# Nanobody swaps against a muconolactone isomerase domain-containing protein

Target, from a Dehalococcoidia bacterium: MASGASRRPYGSLPTSRPGVTGPERGVAGVLFSVRLVSRQPADLDAEAWQGVVAQQLAATKALRDEGKIKAIYRETGSGVLAIFDVTDAAEMDQILAGLPMGRYFSSVSANAIWDMGPALENA

Starting nanobody, numbered sequentially along the chain: EVQLVESGGGVVQPGGSLRLSCVASRITFSDYIMAWYRQTPGNQRDWLATIFINGFASYADSVKGRFTVSRDNAKNTVYLQMNSLRPEDTALYYCRDISGDYWGQGTLVTVSS

Predicted complex (target, then binder):
Amino acid sequence: MASGASRRPYGSLPTSRPGVTGPERGVAGVLFSVRLVSRQPADLDAEAWQGVVAQQLAATKALRDEGKIKAIYRETGSGVLAIFDVTDAAEMDQILAGLPMGRYFSSVSANAIWDMGPALENA
Amino acid sequence: EVQLVESGGGVVQPGGSLRLSCVASRITFSDYIMAWYRQTPGNQRDWLATIFINGFASYADSVKGRFTVSRDNAKNTVYLQMNSLRPEDTALYYCRDISGDYWGQGTLVTVSS
């Protein structure tokens, strides 16, 4: 198909459906479910590792106080599960790369999620 | 022992700008997350901004868009660029690593209306 341009959005309509843009969502950010597992590396002694852990705990507290972490849990026997509220995936990656334990994580997963609560209320 | 020296404070008019500096004596500065705080008389210290080891920064709502934190790891220095200053920004300003327990003397910023 030639990409000639068109017709308008149809959207156009809208202008688009103008209401379909989501400034309300743009204000709220994106939620991520983040799971992090770390281990003391073989080339760090216990004292140096304790320093990294202390910095990580302080960073985690700061992120929660700043509103970037909505909830955080120790997963018994494993690592940490946290719910992040960030602007976008790029910010999520930047935060993860900037953490004191960033190069010591043996496992990292971050999945975009969304709050089904409002959908349940409208069911 | 970490020593942190804040500087760059002064008197400015509302709407003006200042750049604060914080020089650290610790050798492995690049491994530390640094933060800026401020304090008015009779009040607790308020967190303003955090700069992570990769240079990513986060800000308190009260200064977001007006203040910018940056770091120069080669100089063991953290900066706070303050723009659009308001009388309520008048305070003593401190930096430190976020896990530390040490507070220096700070640098005074006065925004006179």

All structures and binding effects here were computed, and none was measured.

## Step 1: Ala57→Thr and Ile98→Leu

These swaps in the binder were expected to lower affinity relative to the starting design. Ala57 had made no steady contact, while Ile98 in CDR3 had rested on the target's helical Ala58 and Ala59. The variant could not be placed reliably, leaving the cause open, and the start remained the working design.

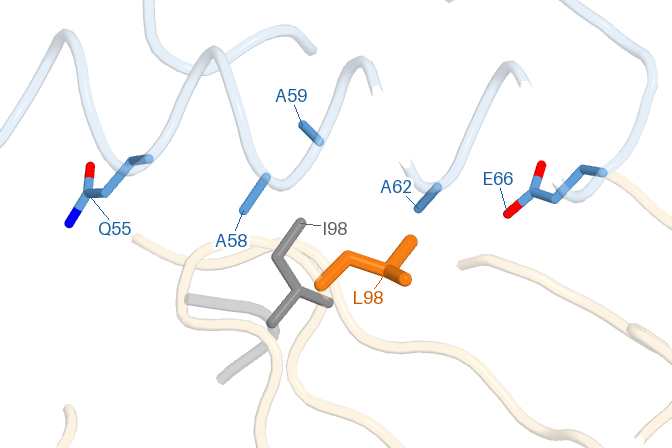
Ile98→Leu near target Gln55, Ala58 and Ala59, with the old side chain gray, the new one orange and target residues blue. The close-ups each come from a single predicted structure, whose polar contacts are dashed; some don't hold up in repeat predictions, and the text doesn't count them.

## Step 2: Phe56→Glu and Ile98→Leu

Per the model, binding fell steeply, and no dependable pose emerged. Phe56 in CDR2 had lain against the target's Glu91, Gln94 and Ile95. Glutamate there would trade a broad nonpolar ring for a negative charge beside Glu91, a plausible penalty on top of any from Leu98. Both were dropped.

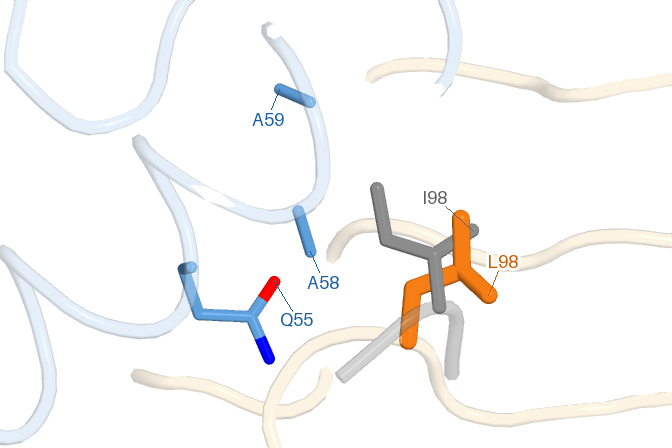
Ile98→Leu, laid onto the earlier pose, beside target Gln55, Ala58 and Ala59.

## Step 3: Phe52→Asp and Ser58→Leu

With this pair, the binder was predicted to hold the target far more loosely. In CDR2, Phe52 had covered target Leu63 and Gly98, and Ser58 had hydrogen-bonded to target Glu66. The variant's placement was uncertain, but burying aspartate against a nonpolar patch would probably be costly. Neither swap was kept.

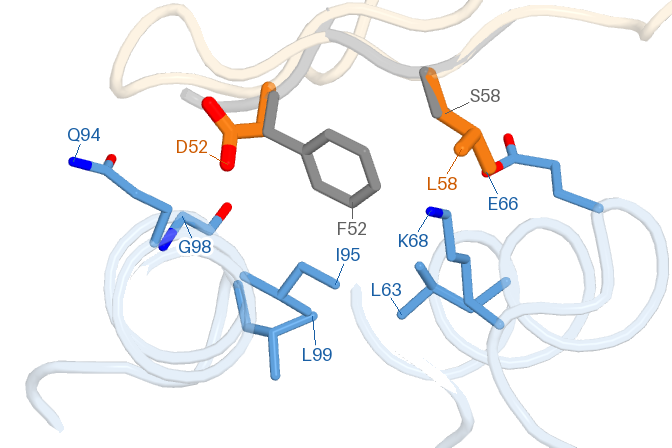
Phe52→Asp and Ser58→Leu, overlaid on the earlier pose, near target Leu63, Glu66 and Gly98.

## Step 4: Phe56→Leu and Ser58→Ala

These swaps were expected to cut affinity sharply and were discarded. Leucine offers less surface than the ring that had met target Glu91, Gln94 and Ile95, and alanine cannot replace serine's hydrogen bond to target Glu66. Either loss might have mattered, but no trustworthy pose was available to check.

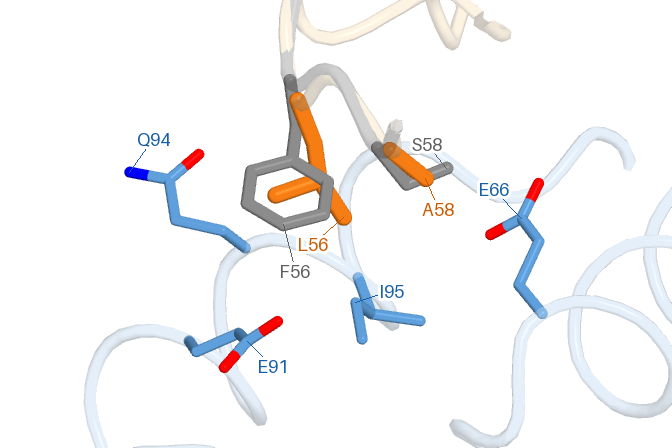
Phe56→Leu and Ser58→Ala, set on the earlier pose, with target Glu66, Glu91, Gln94 and Ile95.

## Step 5: Asn54→Leu and Ser58→His

Modelled binding moved far downward, with no settled pose. The binder's Asn54 had hydrogen-bonded to both the backbone and side chain of target Gln94, while touching Ala97 and Gly98. Leucine's side chain cannot make such bonds, and histidine may have fitted poorly beside target Glu66. The working design stood.

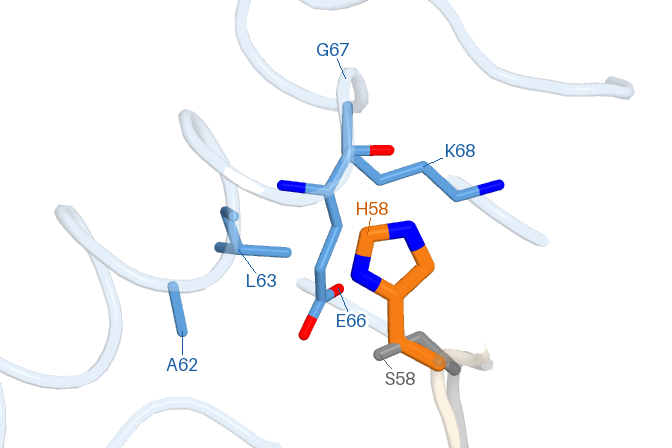
Ser58→His, laid onto the earlier pose, among target Ala62, Leu63, Glu66 and Lys68.

## Step 6: Phe52→Gln and Phe56→Met

This variant was predicted to bind much more loosely and was set aside. It lost the rings that had covered target Leu63 and Gly98 and the helix around target Ile95. Polar glutamine and flexible methionine perhaps filled those sites poorly, though the model could not position the binder with confidence.

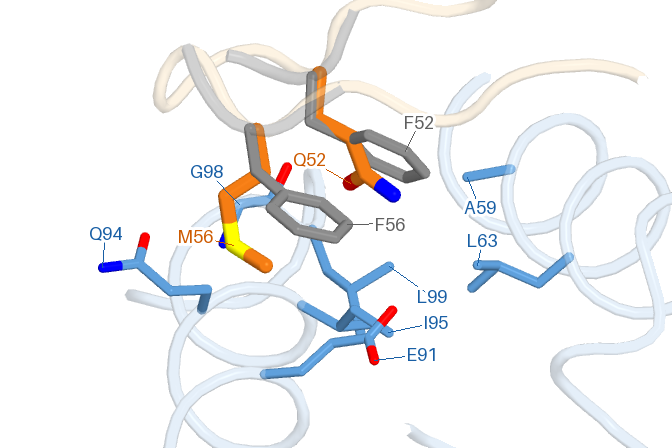
Phe52→Gln and Phe56→Met, overlaid on the earlier pose, near target Leu63, Ile95 and Gly98.

## Step 7: Asn54→Ser and Asp97→Asn

The two swaps were expected to lower affinity greatly and were not kept. Asn54 had bonded to target Gln94, and Asp97 in CDR3 to target Gln55. Both replacements can still hydrogen-bond, so exact reach or charge may have mattered, but without a reliable pose this remained a guess.

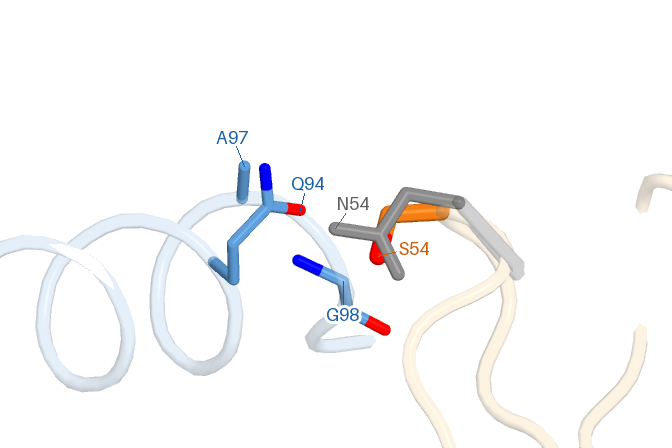
Asn54→Ser, set on the earlier pose, beside target Gln94, Ala97 and Gly98.

## Step 8: Ile53→Pro and Asn54→Leu

Per the model, binding dropped heavily, and the pose was unresolved. The binder's Ile53 had formed a backbone-to-backbone hydrogen bond with target Gly98. Proline lacks an amide hydrogen and restricts the loop, so it may have disrupted that pairing just as Leu54 gave up the bonds to target Gln94. Both were dropped.

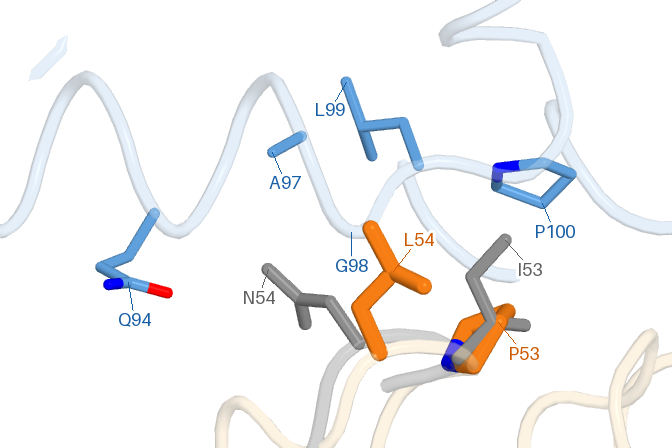
Ile53→Pro and Asn54→Leu, laid onto the earlier pose, near target Gln94, Gly98 and Pro100.

## Step 9: Phe52→Leu and Ser58→Leu

With these swaps, the binder was predicted to grip more tightly, and it became the working design. Leu52 kept the contact with target Gly98 but left Leu63. Leu58 gave up serine's hydrogen bond and nestled against target Ala62, Leu63, Glu66 and Lys68, probably using the nonpolar stems of the charged pair.

The pose shifted: binder Ile33 gained a backbone hydrogen bond to target Gln55, binder Asn54 lost its bond to the Gln94 side chain, and binder Ile98 left target Ala59. Step 3 had also carried Leu58, so the predictions clearly preferred leucine to aspartate at 52.

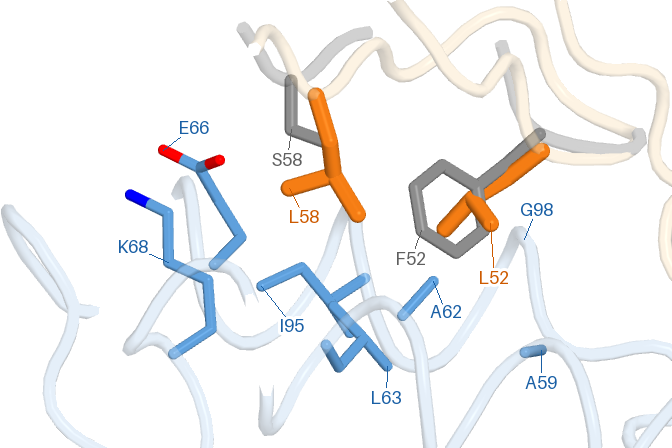
Phe52→Leu and Ser58→Leu among target Ala62, Leu63, Glu66, Lys68 and Gly98.

## Step 10: Ile53→Leu and Ser99→Gly

This pair was expected to raise affinity greatly and was carried forward. Leu53 preserved the backbone bond to target Gly98 and also reached target Pro100, a good nonpolar partner. Gly99 in CDR3 only grazed target Gln55, where serine had hydrogen-bonded, and no longer leaned on target Ala54.

The pose shifted again. Binder Asp31 gained a backbone bond to Gln55 as binder Asp97 lost its bond there, Ile33 met target Ala58, and framework Trp47 moved from target Glu66 to Ala62. Removing serine's side chain may have let the binder reseat, though neither swap was tested alone.

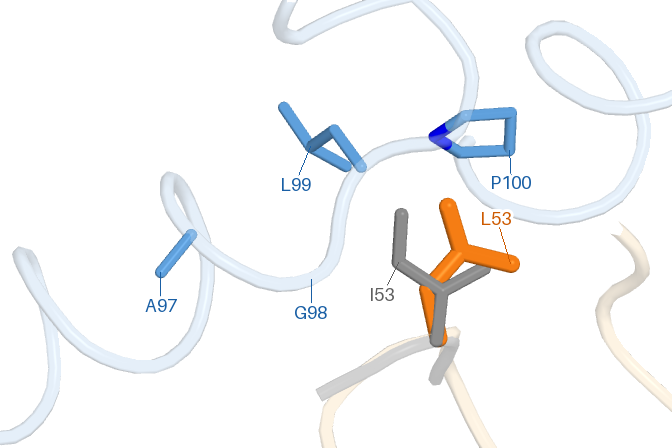
Ile53→Leu beside target Ala97, Gly98, Leu99 and Pro100.

## Step 11: Ile33→Leu and Thr50→Ser

Modelled binding moved downward, so the working design stayed. Leu33 in CDR1 touched target Gln55, Ala58 and Ala59 but lost isoleucine's backbone bond to Gln55 and its contact with Pro100. Ser50, a methyl group short of threonine, hardly reached target Ala62. Binder Leu53 and Asn54 also lost packing against target Gly98 and Ala97 respectively, suggesting a looser fit overall.

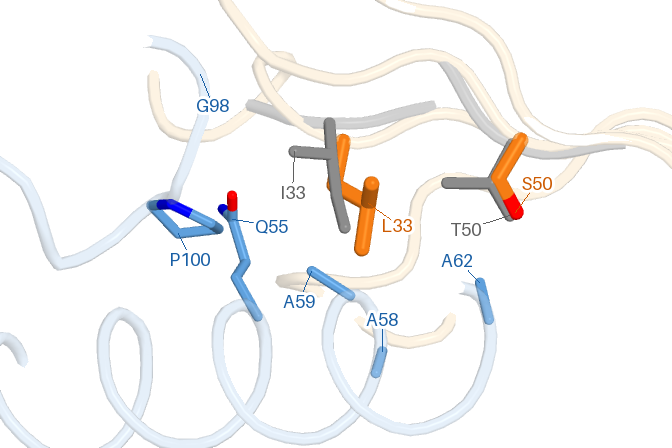
Ile33→Leu and Thr50→Ser near target Gln55, Ala59, Ala62 and Pro100.

## Step 12: Phe56→Tyr and Tyr59→Leu

This variant was predicted to bind about as tightly as the working design and was not adopted. Tyr56 stayed against target Glu91 and Ile95 and added a hydrogen bond to Glu91, but left Gln94, perhaps an even trade. Leu59 kept tyrosine's bond to target Glu66, which ran through the binder's backbone. Binder Ile33 also gained packing against target Gln55.

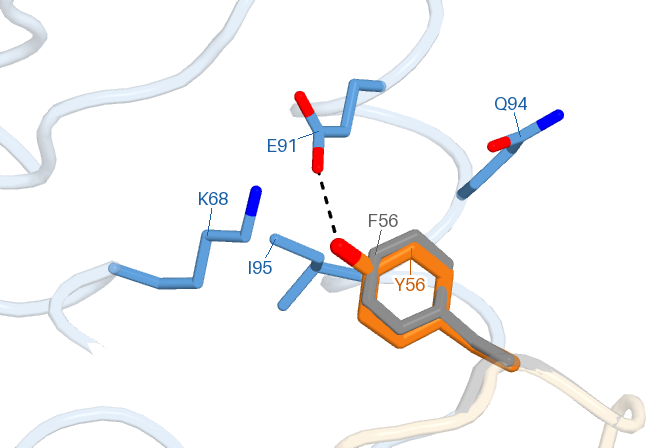
Phe56→Tyr with target Lys68, Glu91, Gln94 and Ile95.

## Step 13: Leu52→Ser and Gly99→Val

These swaps were expected to weaken binding severely and were discarded. Serine would remove nonpolar cover from target Gly98, while valine would add bulk where glycine had skimmed target Gln55. Both were plausible costs, but no credible pose emerged to distinguish them.

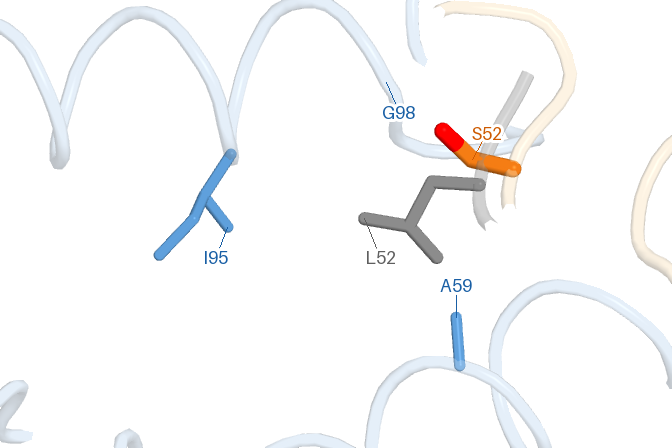
Leu52→Ser, overlaid on the earlier pose, near target Ala59, Ile95 and Gly98.

## Step 14: Tyr32→Ser and Ile98→Asp

Per the model, binding moved upward, giving a new working design. Tyr32 in CDR1 had pressed against target Gln55, and binder Ile98 against target Ala58, whereas their replacements only brushed those residues. Binder Leu52 gained target Ala59, Asp97 recovered its bond to Gln55, and Trp47 returned from target Ala62 to Glu66. The backbone bonds from binder Asp31 and Tyr59 were lost. Shedding bulk may have eased the fit, but the contacts did not clearly explain the gain.

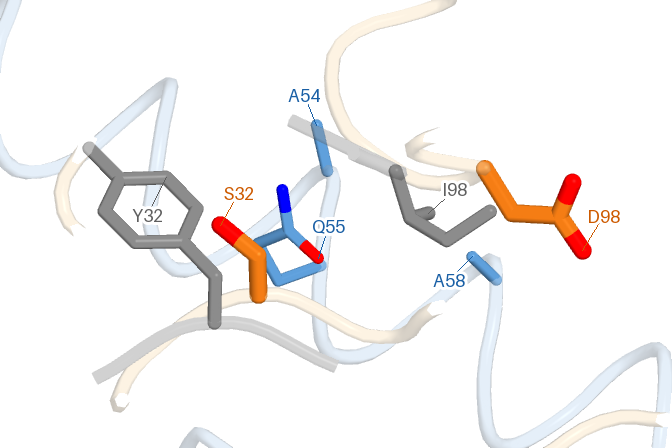
Tyr32→Ser and Ile98→Asp beside target Ala54, Gln55 and Ala58.

## Step 15: Leu52→Val and Gly99→Leu

With this pair, predicted binding was far looser and the pose uncertain. Leu52 had spanned target Ala59, Ile95 and Gly98, which shorter valine might not manage. Leucine at binder position 99 may have crowded the target helix at Ala54, Gln55 and Ala58, which glycine had scarcely touched. Neither was kept.

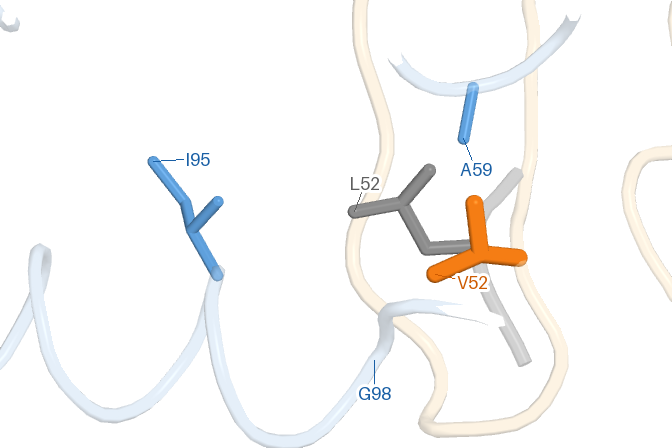
Leu52→Val, set on the earlier pose, with target Ala59, Ile95 and Gly98.

## Step 16: Leu52→Pro and Leu53→Thr

These swaps were expected to lower affinity drastically and were dropped. The two leucines had covered target Ala59, Ile95, Gly98 and Pro100. Both replacements offer less nonpolar reach, and proline might distort CDR2 next to its backbone bond with Gly98. No reliable pose confirmed this.

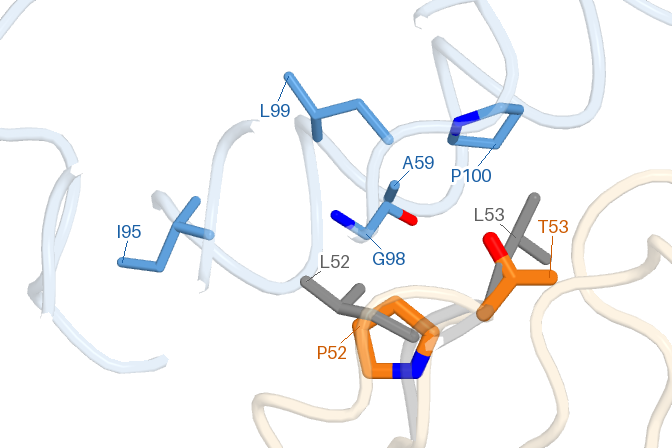
Leu52→Pro and Leu53→Thr, laid onto the earlier pose, near target Ile95, Gly98 and Pro100.

## Step 17: Leu53→Ile and Leu58→Ser

Modelled binding declined with these reversions, and the working design stood. Ile53 kept leucine's contacts with target Gly98 and Pro100. Ser58 hydrogen-bonded to target Glu66, as did the backbone of binder Tyr59, but serine no longer reached Leu63 or Lys68. Binder Trp47 and Phe56 also left target Glu66 and Gln94 respectively. The lost packing seemed to outweigh the added bonds.

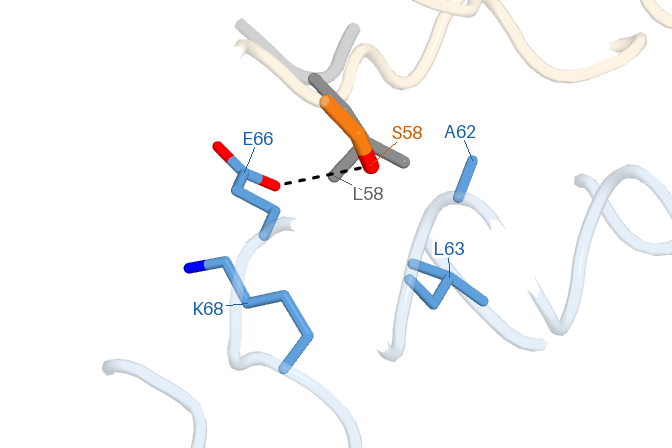
Leu58→Ser among target Ala62, Leu63, Glu66 and Lys68.

## Step 18: Leu53→Pro and Leu58→Asn

This variant was predicted to bind far more loosely, could not be placed with assurance, and was set aside. Proline again threatened the backbone bond to target Gly98. Asparagine, though close to leucine in size, would put a polar amide against target Ala62 and Leu63.

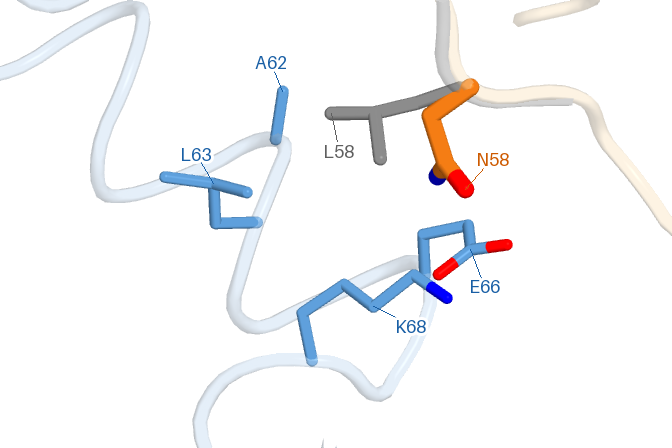
Leu58→Asn, overlaid on the earlier pose, with target Ala62, Leu63, Glu66 and Lys68.

## Step 19: Leu53→Trp and Asn54→Phe

These swaps were expected to reduce affinity sharply and were not kept. Two large rings may have overfilled the close approach to target Ala97, Gly98 and Pro100, and phenylalanine could not reproduce asparagine's bond to the backbone of target Gln94. The pose was too uncertain to tell.

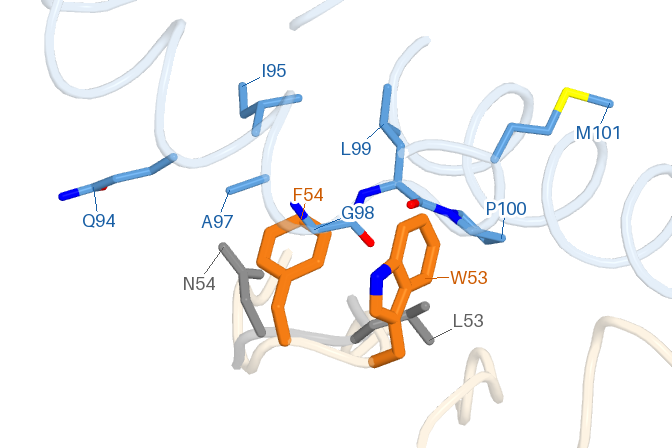
Leu53→Trp and Asn54→Phe, set on the earlier pose, near target Gln94, Ala97, Gly98 and Pro100.

## The final design and what the target wants

The best design came from step 14 and carried Tyr32→Ser, Phe52→Leu, Ile53→Leu, Ser58→Leu, Ile98→Asp and Ser99→Gly. It was predicted to bind far better than the start, with a confidently modelled interface.

Final sequence: EVQLVESGGGVVQPGGSLRLSCVASRITFSDSIMAWYRQTPGNQRDWLATILLNGFALYADSVKGRFTVSRDNAKNTVYLQMNSLRPEDTALYYCRDDGGDYWGQGTLVTVSS

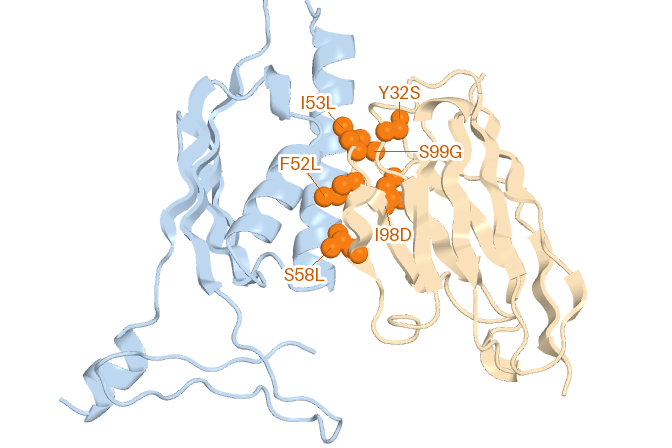
The whole final complex, with the target pale blue, the binder pale orange and side chains that differ from the start as orange spheres.

The predictions favored an interface carried by CDR2, with leucines at binder positions 52, 53 and 58. Leu52 covered target Ala59, Ile95 and Gly98, Leu53 met Pro100 while its backbone bonded to Gly98, and Leu58 lay among Ala62, Leu63, Glu66 and Lys68. They also favored asparagine at binder 54 for the backbone of target Gln94, and an aromatic ring at 56 against target Glu91 and Ile95.

Around that core, the favored design kept β-branched Ile33 and Thr50 against the target's helical alanines, with Trp47 against target Glu66. The binder's Asp97 and Ile33 backbone bonded to target Gln55, while its Asp31 and Lys64 formed salt bridges with target Arg103 and Glu66 respectively. Small or polar residues suited binder positions 32, 98 and 99.

Because the swaps came in pairs, most single-position preferences remained inferences. With that caveat, the predictions favored avoiding polar or shortened side chains at binder 52, proline at 52 or 53, large rings at 53 and 54, replacement of Asn54, loss of the ring at 56, polar residues in place of Leu58, and bulk at 99.